# A nanobody against an Rrf2 family regulator

The target was an Rrf2 family transcriptional regulator from Bacteroidota, possibly a single domain of it, and the binder was a 119-residue nanobody. All structures were computed, and each mutation's effect was inferred from the modelled interface rather than measured.

Target sequence: MNARFQIAVHILTLLYHANGEVYSSDFISGSVNANPALIRKELSNLRKHGLIESKEGKTGGYTLSKSAGLITLADIYNAVKPASPLGLAKNQPHPECLVGKQVNKHISVLYQDIDHNITQQLDSITLADFGKKFA

Starting nanobody: QVQLQESGGGLVQAGGSLRLSCAASGITISDEVMAWYRQTPGKQRERIAIININGYTEYVDSVKGRFTISRDDAKNTMYLQMNSLIPEDTAVYYCNLEYDEDDKVHFFWGRGTQVTVSS

Modelled complex:
């Protein structure tokens, strides 16, 4: 897992504490203290996933798209996770090895169980719940 | 260059249905955030439906269950299926597209199409 989840949570927590005020990409970049281009790319991704909305106007800017109590950390995880969070081996098992023939099946089930557990744990925490820790 | 053109509006009796279309030119809509807004005289435009990446949709409560936003990437066209129309749905309906360009989001708007629901 890369740093995108932490950056996305940081962005969304700022917008939660903005309490409805519109924050620009420049302000968000400065507050997160991260590469402005990376922040703008993540803002675009979060907007396209429906977690934030952009405001029309001279200054523009961003707000949460809905109440922080309706956004789960699982929503954020799903917006930033790669298609295969734990990766898949590119090698093919040796065709004459019984363990090799079964390894892809067992790994696939294990990966699905892990992803499900991550999602379930994160689904129990809202952005509002998380954001209260910084007050 | 970017143009959005709504069609499919008109007069309909309460309980009826209409399908609005928004044809886009000068831009490919497939990965863009698009929305339908409506406006009655003297009021601000209200976003009533939005379609996001991967086809996720959201609706305001007043239209949820009655309206369905969708898009056809091959025709570069967004739709709004409006069922169980009531007189309160009477408004000018606008197509909206949000487009990322470098450091900002551009908003593109159609001209609007009138929907009138008679009792």
């Amino acid at each position: 897992m890369n740093a995108r989840f932490q950056i996305a949570v940081h962005i969304l927590t700022l917008l939660y504490h903005a309490n409805g005020e519109v924050y620009s990409s420049d302000f968000i970049s400065g507050s997160v203290n991260a590469n402005p281009a990376l922040i703008r790319k993540e803002l675009s991704n979060l907007r396209k996933h429906g977690l934030i909305e952009s405001k029309e106007g001279k200054t523009g800017g961003y707000t949460l798209s809905k109440s922080a109590g309706l956004i789960t950390l699982a929503d954020i995880y799903n917006a930033v996770k790669p298609a295969s969070p734990l990766g898949l081996a590119k090698n093919q098992p040796h065709p004459e090895c019984l363990v090799g023939k079964q390894v892809n099946k067992h790994i696939s089930v294990l990966y699905q169980d892990i992803d499900h557990n991550i999602t379930q744990q994160l689904d129990s925490i809202t952005l509002a719940d998380f954001g209260k820790k910084f007050a | 260059q970017v143009q959005l053109q709504e069609s499919g509006g008109g007069l309909v009796q309460a309980g009826g249905s209409l399908r609005l279309s928004c044809a886009a030119s000068g831009i490919t809509i497939s990965d863009e955030v698009m929305a339908w807004y409506r406006q009655t005289p003297g009021k601000q435009r209200e976003r009533i439906a939005i379609i996001n990446i991967n086809g996720y949709t959201e609706y305001v409560d007043s239209v949820k269950g009655r309206f369905t936003i969708s898009r056809d990437d091959a025709k570069n066209t967004m739709y709004l299926q409006m069922n169980s129309l009531i007189p309160e749905d009477t408004a000018v309906y606008y197509c909206n597209l949000e487009y990322d360009e470098d450091d900002k989001v551009h908003f593109f708007w159609g001209r609007g199409t009138q929907v009138t629901v008679s009792s």

Numbering runs sequentially along each chain, without an antibody scheme.

The starting design lay across a basic, helical patch. V33 in CDR1 and N52 and I53 in CDR2 rested against the target's K48. From CDR3, E98 and D100 formed salt bridges with target R47, and D103 with target R40, while V105 and F107 covered target S54 to E56. Each variant was made from, and compared with, the best design so far, the current lead.

## N52→D

For N52→D, the prediction was much weaker binding. In CDR2, N52 had packed against target K48, but with aspartate the nanobody found no reliable placement. The nearby lysine evidently did not make a negative charge welcome, perhaps because a partly buried carboxylate is costly to strip of water.

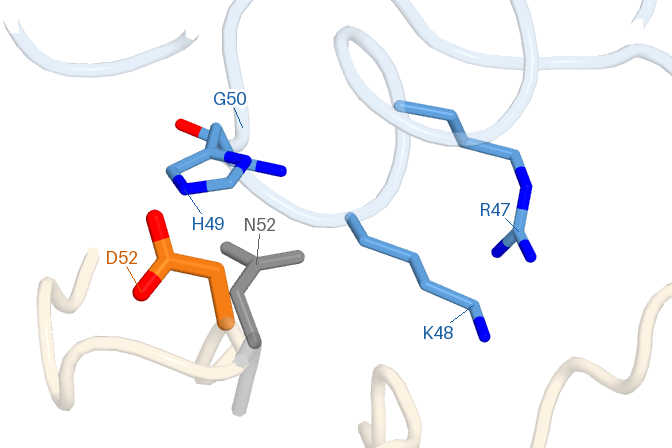
N52→D near target R47, K48, H49 and G50, with the old side chain gray, the new one orange and target residues blue. Only one of the repeated predictions is pictured each time, with dashes for its possible hydrogen bonds; the text counts only contacts that most of the models share.

## V33→Y

Here V33→Y sharply lowered predicted binding. The small CDR1 valine had sat against target K48, and the tyrosine variant could not be docked with confidence. The ring may have been too large for that space.

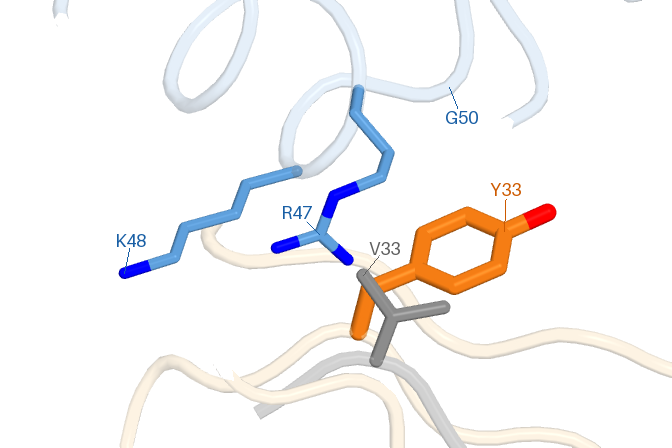
V33→Y beside target R47, K48 and G50.

## E98→Q

E98→Q was favorable for predicted binding and became the current lead. The CDR3 glutamate had formed a salt bridge with target R47, whereas glutamine only grazed target R47 and S54. Meanwhile, the nanobody's D31 gained a backbone hydrogen bond to target K48. With D100 already paired to the arginine, another acid may have been dispensable.

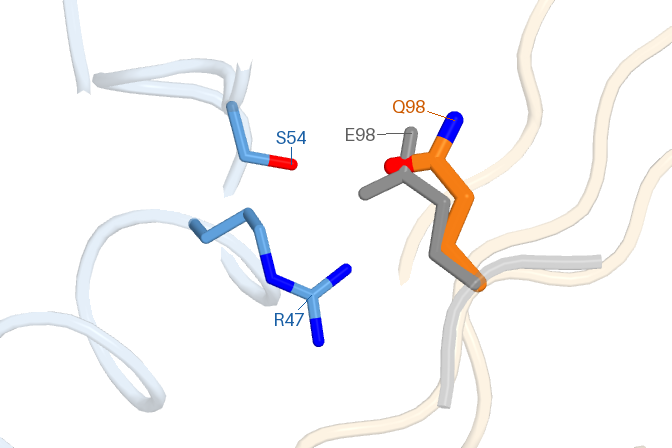
E98→Q with target R47 and S54.

## D100→M

Introduced into this lead, D100→M was a large setback for modelled binding. This CDR3 aspartate had hydrogen-bonded to target S44 and formed salt bridges with target R47 and K48. Methionine cannot pair with those charges, which probably explains why no dependable pose emerged.

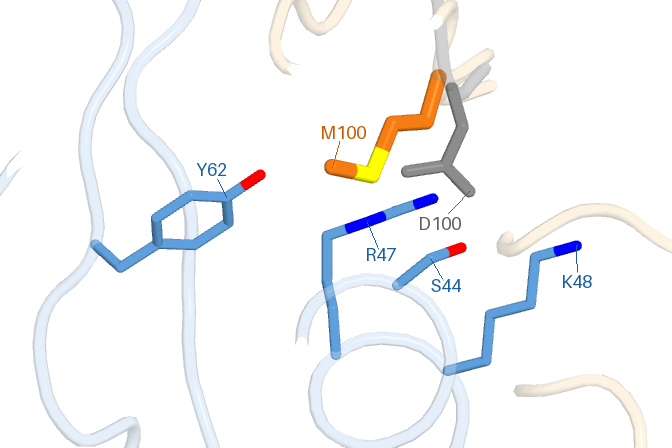
D100→M among target S44, R47, K48 and Y62.

## E32→D

The computed verdict on E32→D was far worse. E32, in CDR1, had only brushed target K48, yet shortening it by a methylene left the complex without a convincing arrangement. So light a contact did not explain the loss.

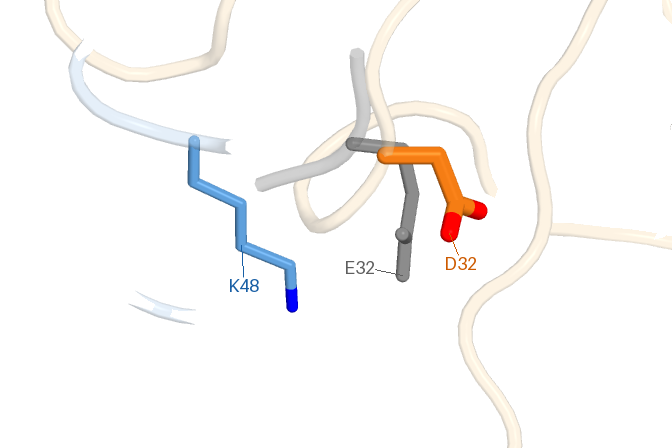
E32→D next to target K48.

## I53→Y and V105→L

Together, I53→Y and V105→L greatly lowered expected binding. In CDR2, I53 had packed on target K48 and H49, its backbone hydrogen-bonded to that of K48. In CDR3, V105 had lain against target R47 and S54. The variant had no trustworthy pose. Both mutations added bulk and removed β-branching, so either could have spoiled the fit.

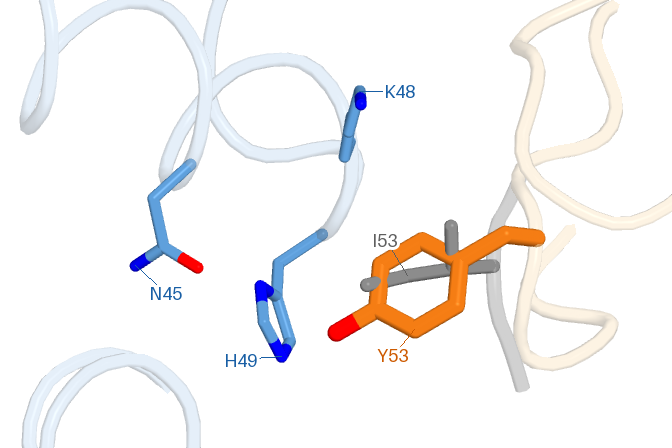
I53→Y near target N45, K48 and H49.

## Y56→W and F107→H

The pairing of Y56→W and F107→H was favorable for predicted binding, and both passed into the current lead. In CDR2, Y56 had touched target G50 and hydrogen-bonded to target K66, while tryptophan packed against target L51 and D75. In CDR3, F107 had covered target K55 and E56, but histidine scarcely reached E56.

The nanobody's N54 gained a hydrogen bond to the backbone of target H49, and Q98 gained one to target R47, although D100 lost its salt bridge to target K48. The broad indole may have seated CDR2 better, but neither mutation could be credited alone.

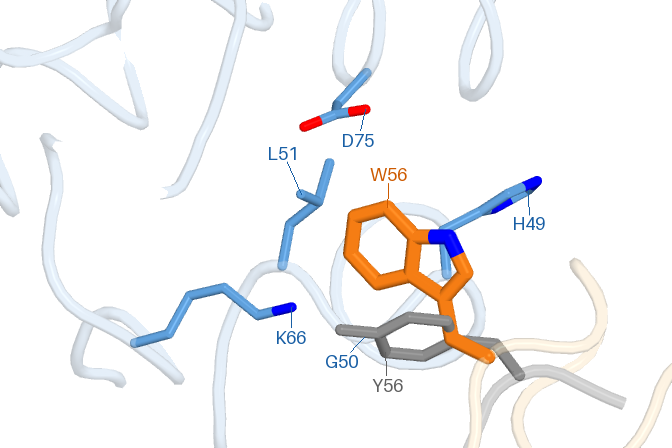
Y56→W with target H49, G50, L51, K66 and D75.

## W56→K

Placed in this lead, W56→K was a severe setback for predicted binding. Lysine formed a salt bridge with target D75 but gave up the packing on target L51, and the nanobody's N54 lost its hydrogen bond to target H49. An ion pair apparently could not replace a broad ring surface.

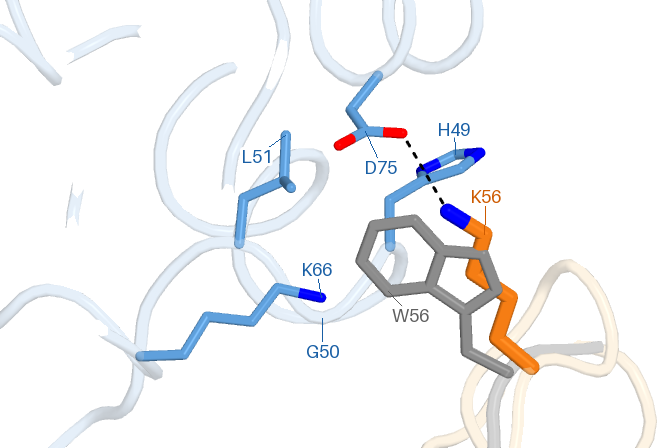
W56→K with target H49, G50, L51, K66 and D75.

## N54→V

For N54→V, the modelled result was much worse. Valine still touched target H49, but its side chain could not hydrogen-bond to that residue's backbone. The nanobody also lost the backbone bond between I53 and target K48, and the packing of W56 on target L51 and D75. The asparagine therefore seemed to hold CDR2 in register.

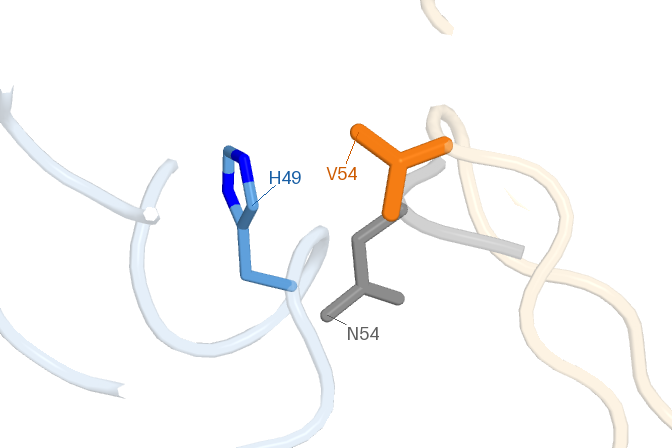
N54→V against target H49.

## W56→Q

Here W56→Q lowered predicted binding. Glutamine left target L51 and D75 uncovered and only skimmed target H49, to which the nanobody's N54 again lost its hydrogen bond. As with lysine, a flexible polar side chain seemed a poor substitute for the ring.

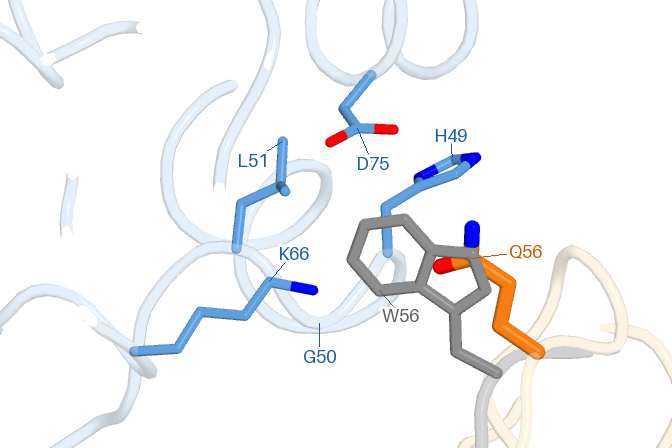
W56→Q with target H49, G50, L51, K66 and D75.

## N52→F

N52→F was favorable for computed binding and was carried into the current lead. Asparagine had by then been resting on target H49 and G50, and phenylalanine kept those contacts while also reaching target K48. In CDR3, D103 gained a hydrogen bond to target Y62. A flat, nonpolar ring can lie over glycine's exposed backbone, which may be why it suited a site that aspartate had not.

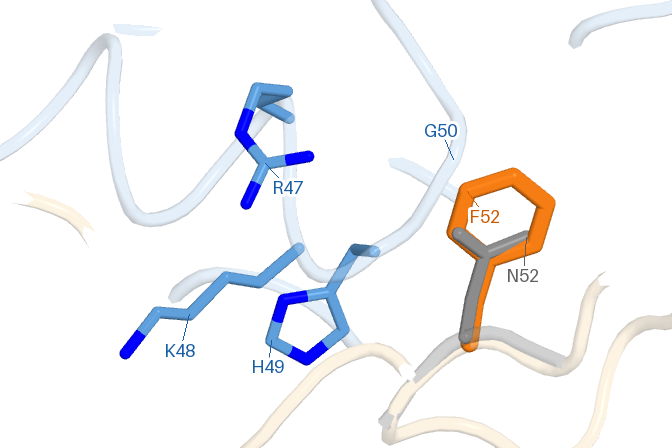
N52→F over target R47, K48, H49 and G50.

## F52→S

Introduced next, F52→S was a major setback for expected binding. Serine touched only target H49, giving up target K48 and G50, and the nanobody's N54 lost its hydrogen bond to H49. New contacts elsewhere, including a salt bridge from framework R47 to target E53, did not compensate. Serine was probably too small to fill the site.

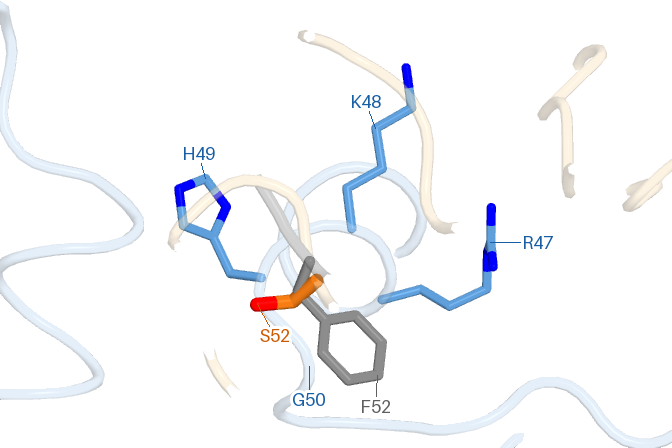
F52→S over target R47, K48, H49 and G50.

## Q98→D and D103→Y

For Q98→D with D103→Y, the prediction was far worse. At position 98, a salt bridge replaced the hydrogen bond to target R47. D103 had hydrogen-bonded to target S25 and Y62 and packed on target R40, whereas tyrosine only packed on target R40 and K41. Either the returning acid or the lost hydrogen bonds could have been responsible.

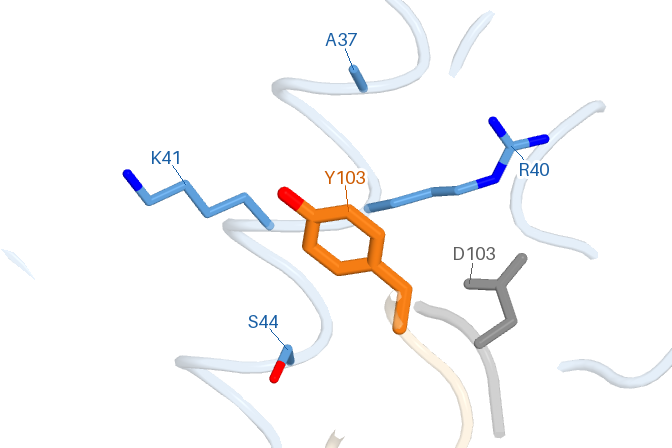
D103→Y near target A37, R40, K41 and S44, with the old binder laid onto the new pose.

## F52→L and D100→N

In combination, F52→L and D100→N steeply lowered modelled binding, and the pose became uncertain. Leucine lacked the flat face that had covered target K48, H49 and G50. Asparagine kept the shape of D100 but not the charge that had paired with target R47. Both losses were plausible causes, and they could not be separated.

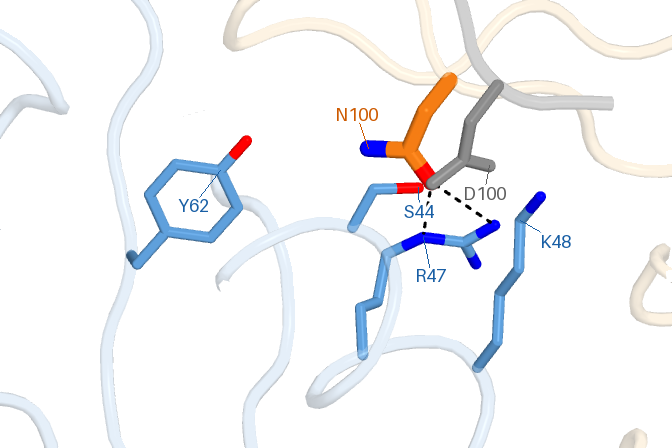
D100→N among target S44, R47, K48 and Y62.

## V105→E

V105→E was unfavorable for predicted binding. Valine had packed against target R47 and made a backbone hydrogen bond to target E56. Glutamate instead formed a salt bridge with R47 and a hydrogen bond to target S54, while the nanobody's D100 lost its packing on target K48. The new polar contacts may not have repaid the loss of a compact fit.

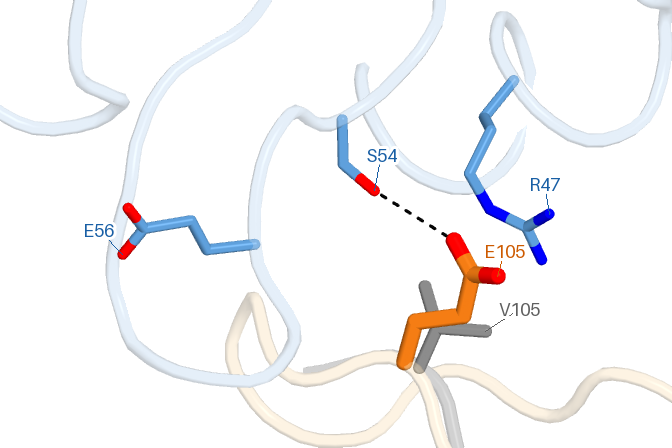
V105→E with target R47, S54 and E56.

## The final design

The best design carried N52→F, Y56→W, E98→Q and F107→H. Its interface was modelled with confidence, and its predicted binding was far better than that of the starting nanobody.

Final nanobody: QVQLQESGGGLVQAGGSLRLSCAASGITISDEVMAWYRQTPGKQRERIAIIFINGWTEYVDSVKGRFTISRDDAKNTMYLQMNSLIPEDTAVYYCNLQYDEDDKVHHFWGRGTQVTVSS

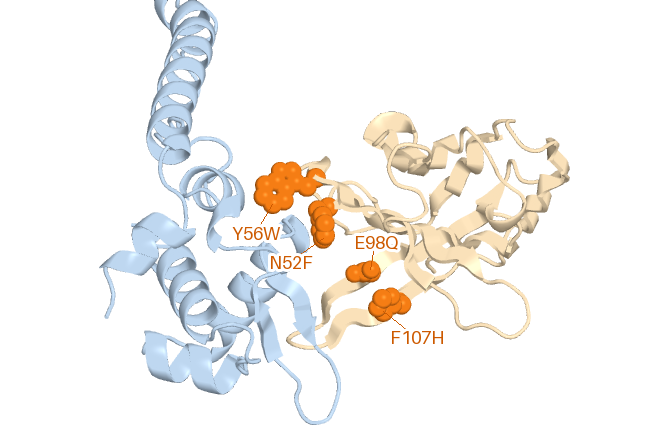
The whole final complex, with the target pale blue, the binder pale orange and the side chains that differ from the start as orange spheres.

## What the target wanted

The predictions favored close coverage of the target's K48 to L51 by CDR2. That meant an aromatic ring at nanobody position 52, I53 against the target's helix, an asparagine at 54 bonded to the backbone of target H49, and tryptophan at 56. In CDR1, they favored keeping the small V33 and the full length of E32, which finally formed a salt bridge with target K48.

In CDR3, the models preferred an acid at 100 for target S44 and R47, flanked by a neutral amide at 98 and a compact valine at 105. D102 paired with target R40, and D103 hydrogen-bonded to target S25 and Y62, though neither was varied alone.

The predictions argued against small or acidic residues at 52, flexible polar ones at 56, bulk at 33 and nonpolar replacements at 54 or 100. They also discouraged adding charge merely because an opposite charge lay nearby: every variant whose mutated residue formed a new salt bridge was predicted to bind less well.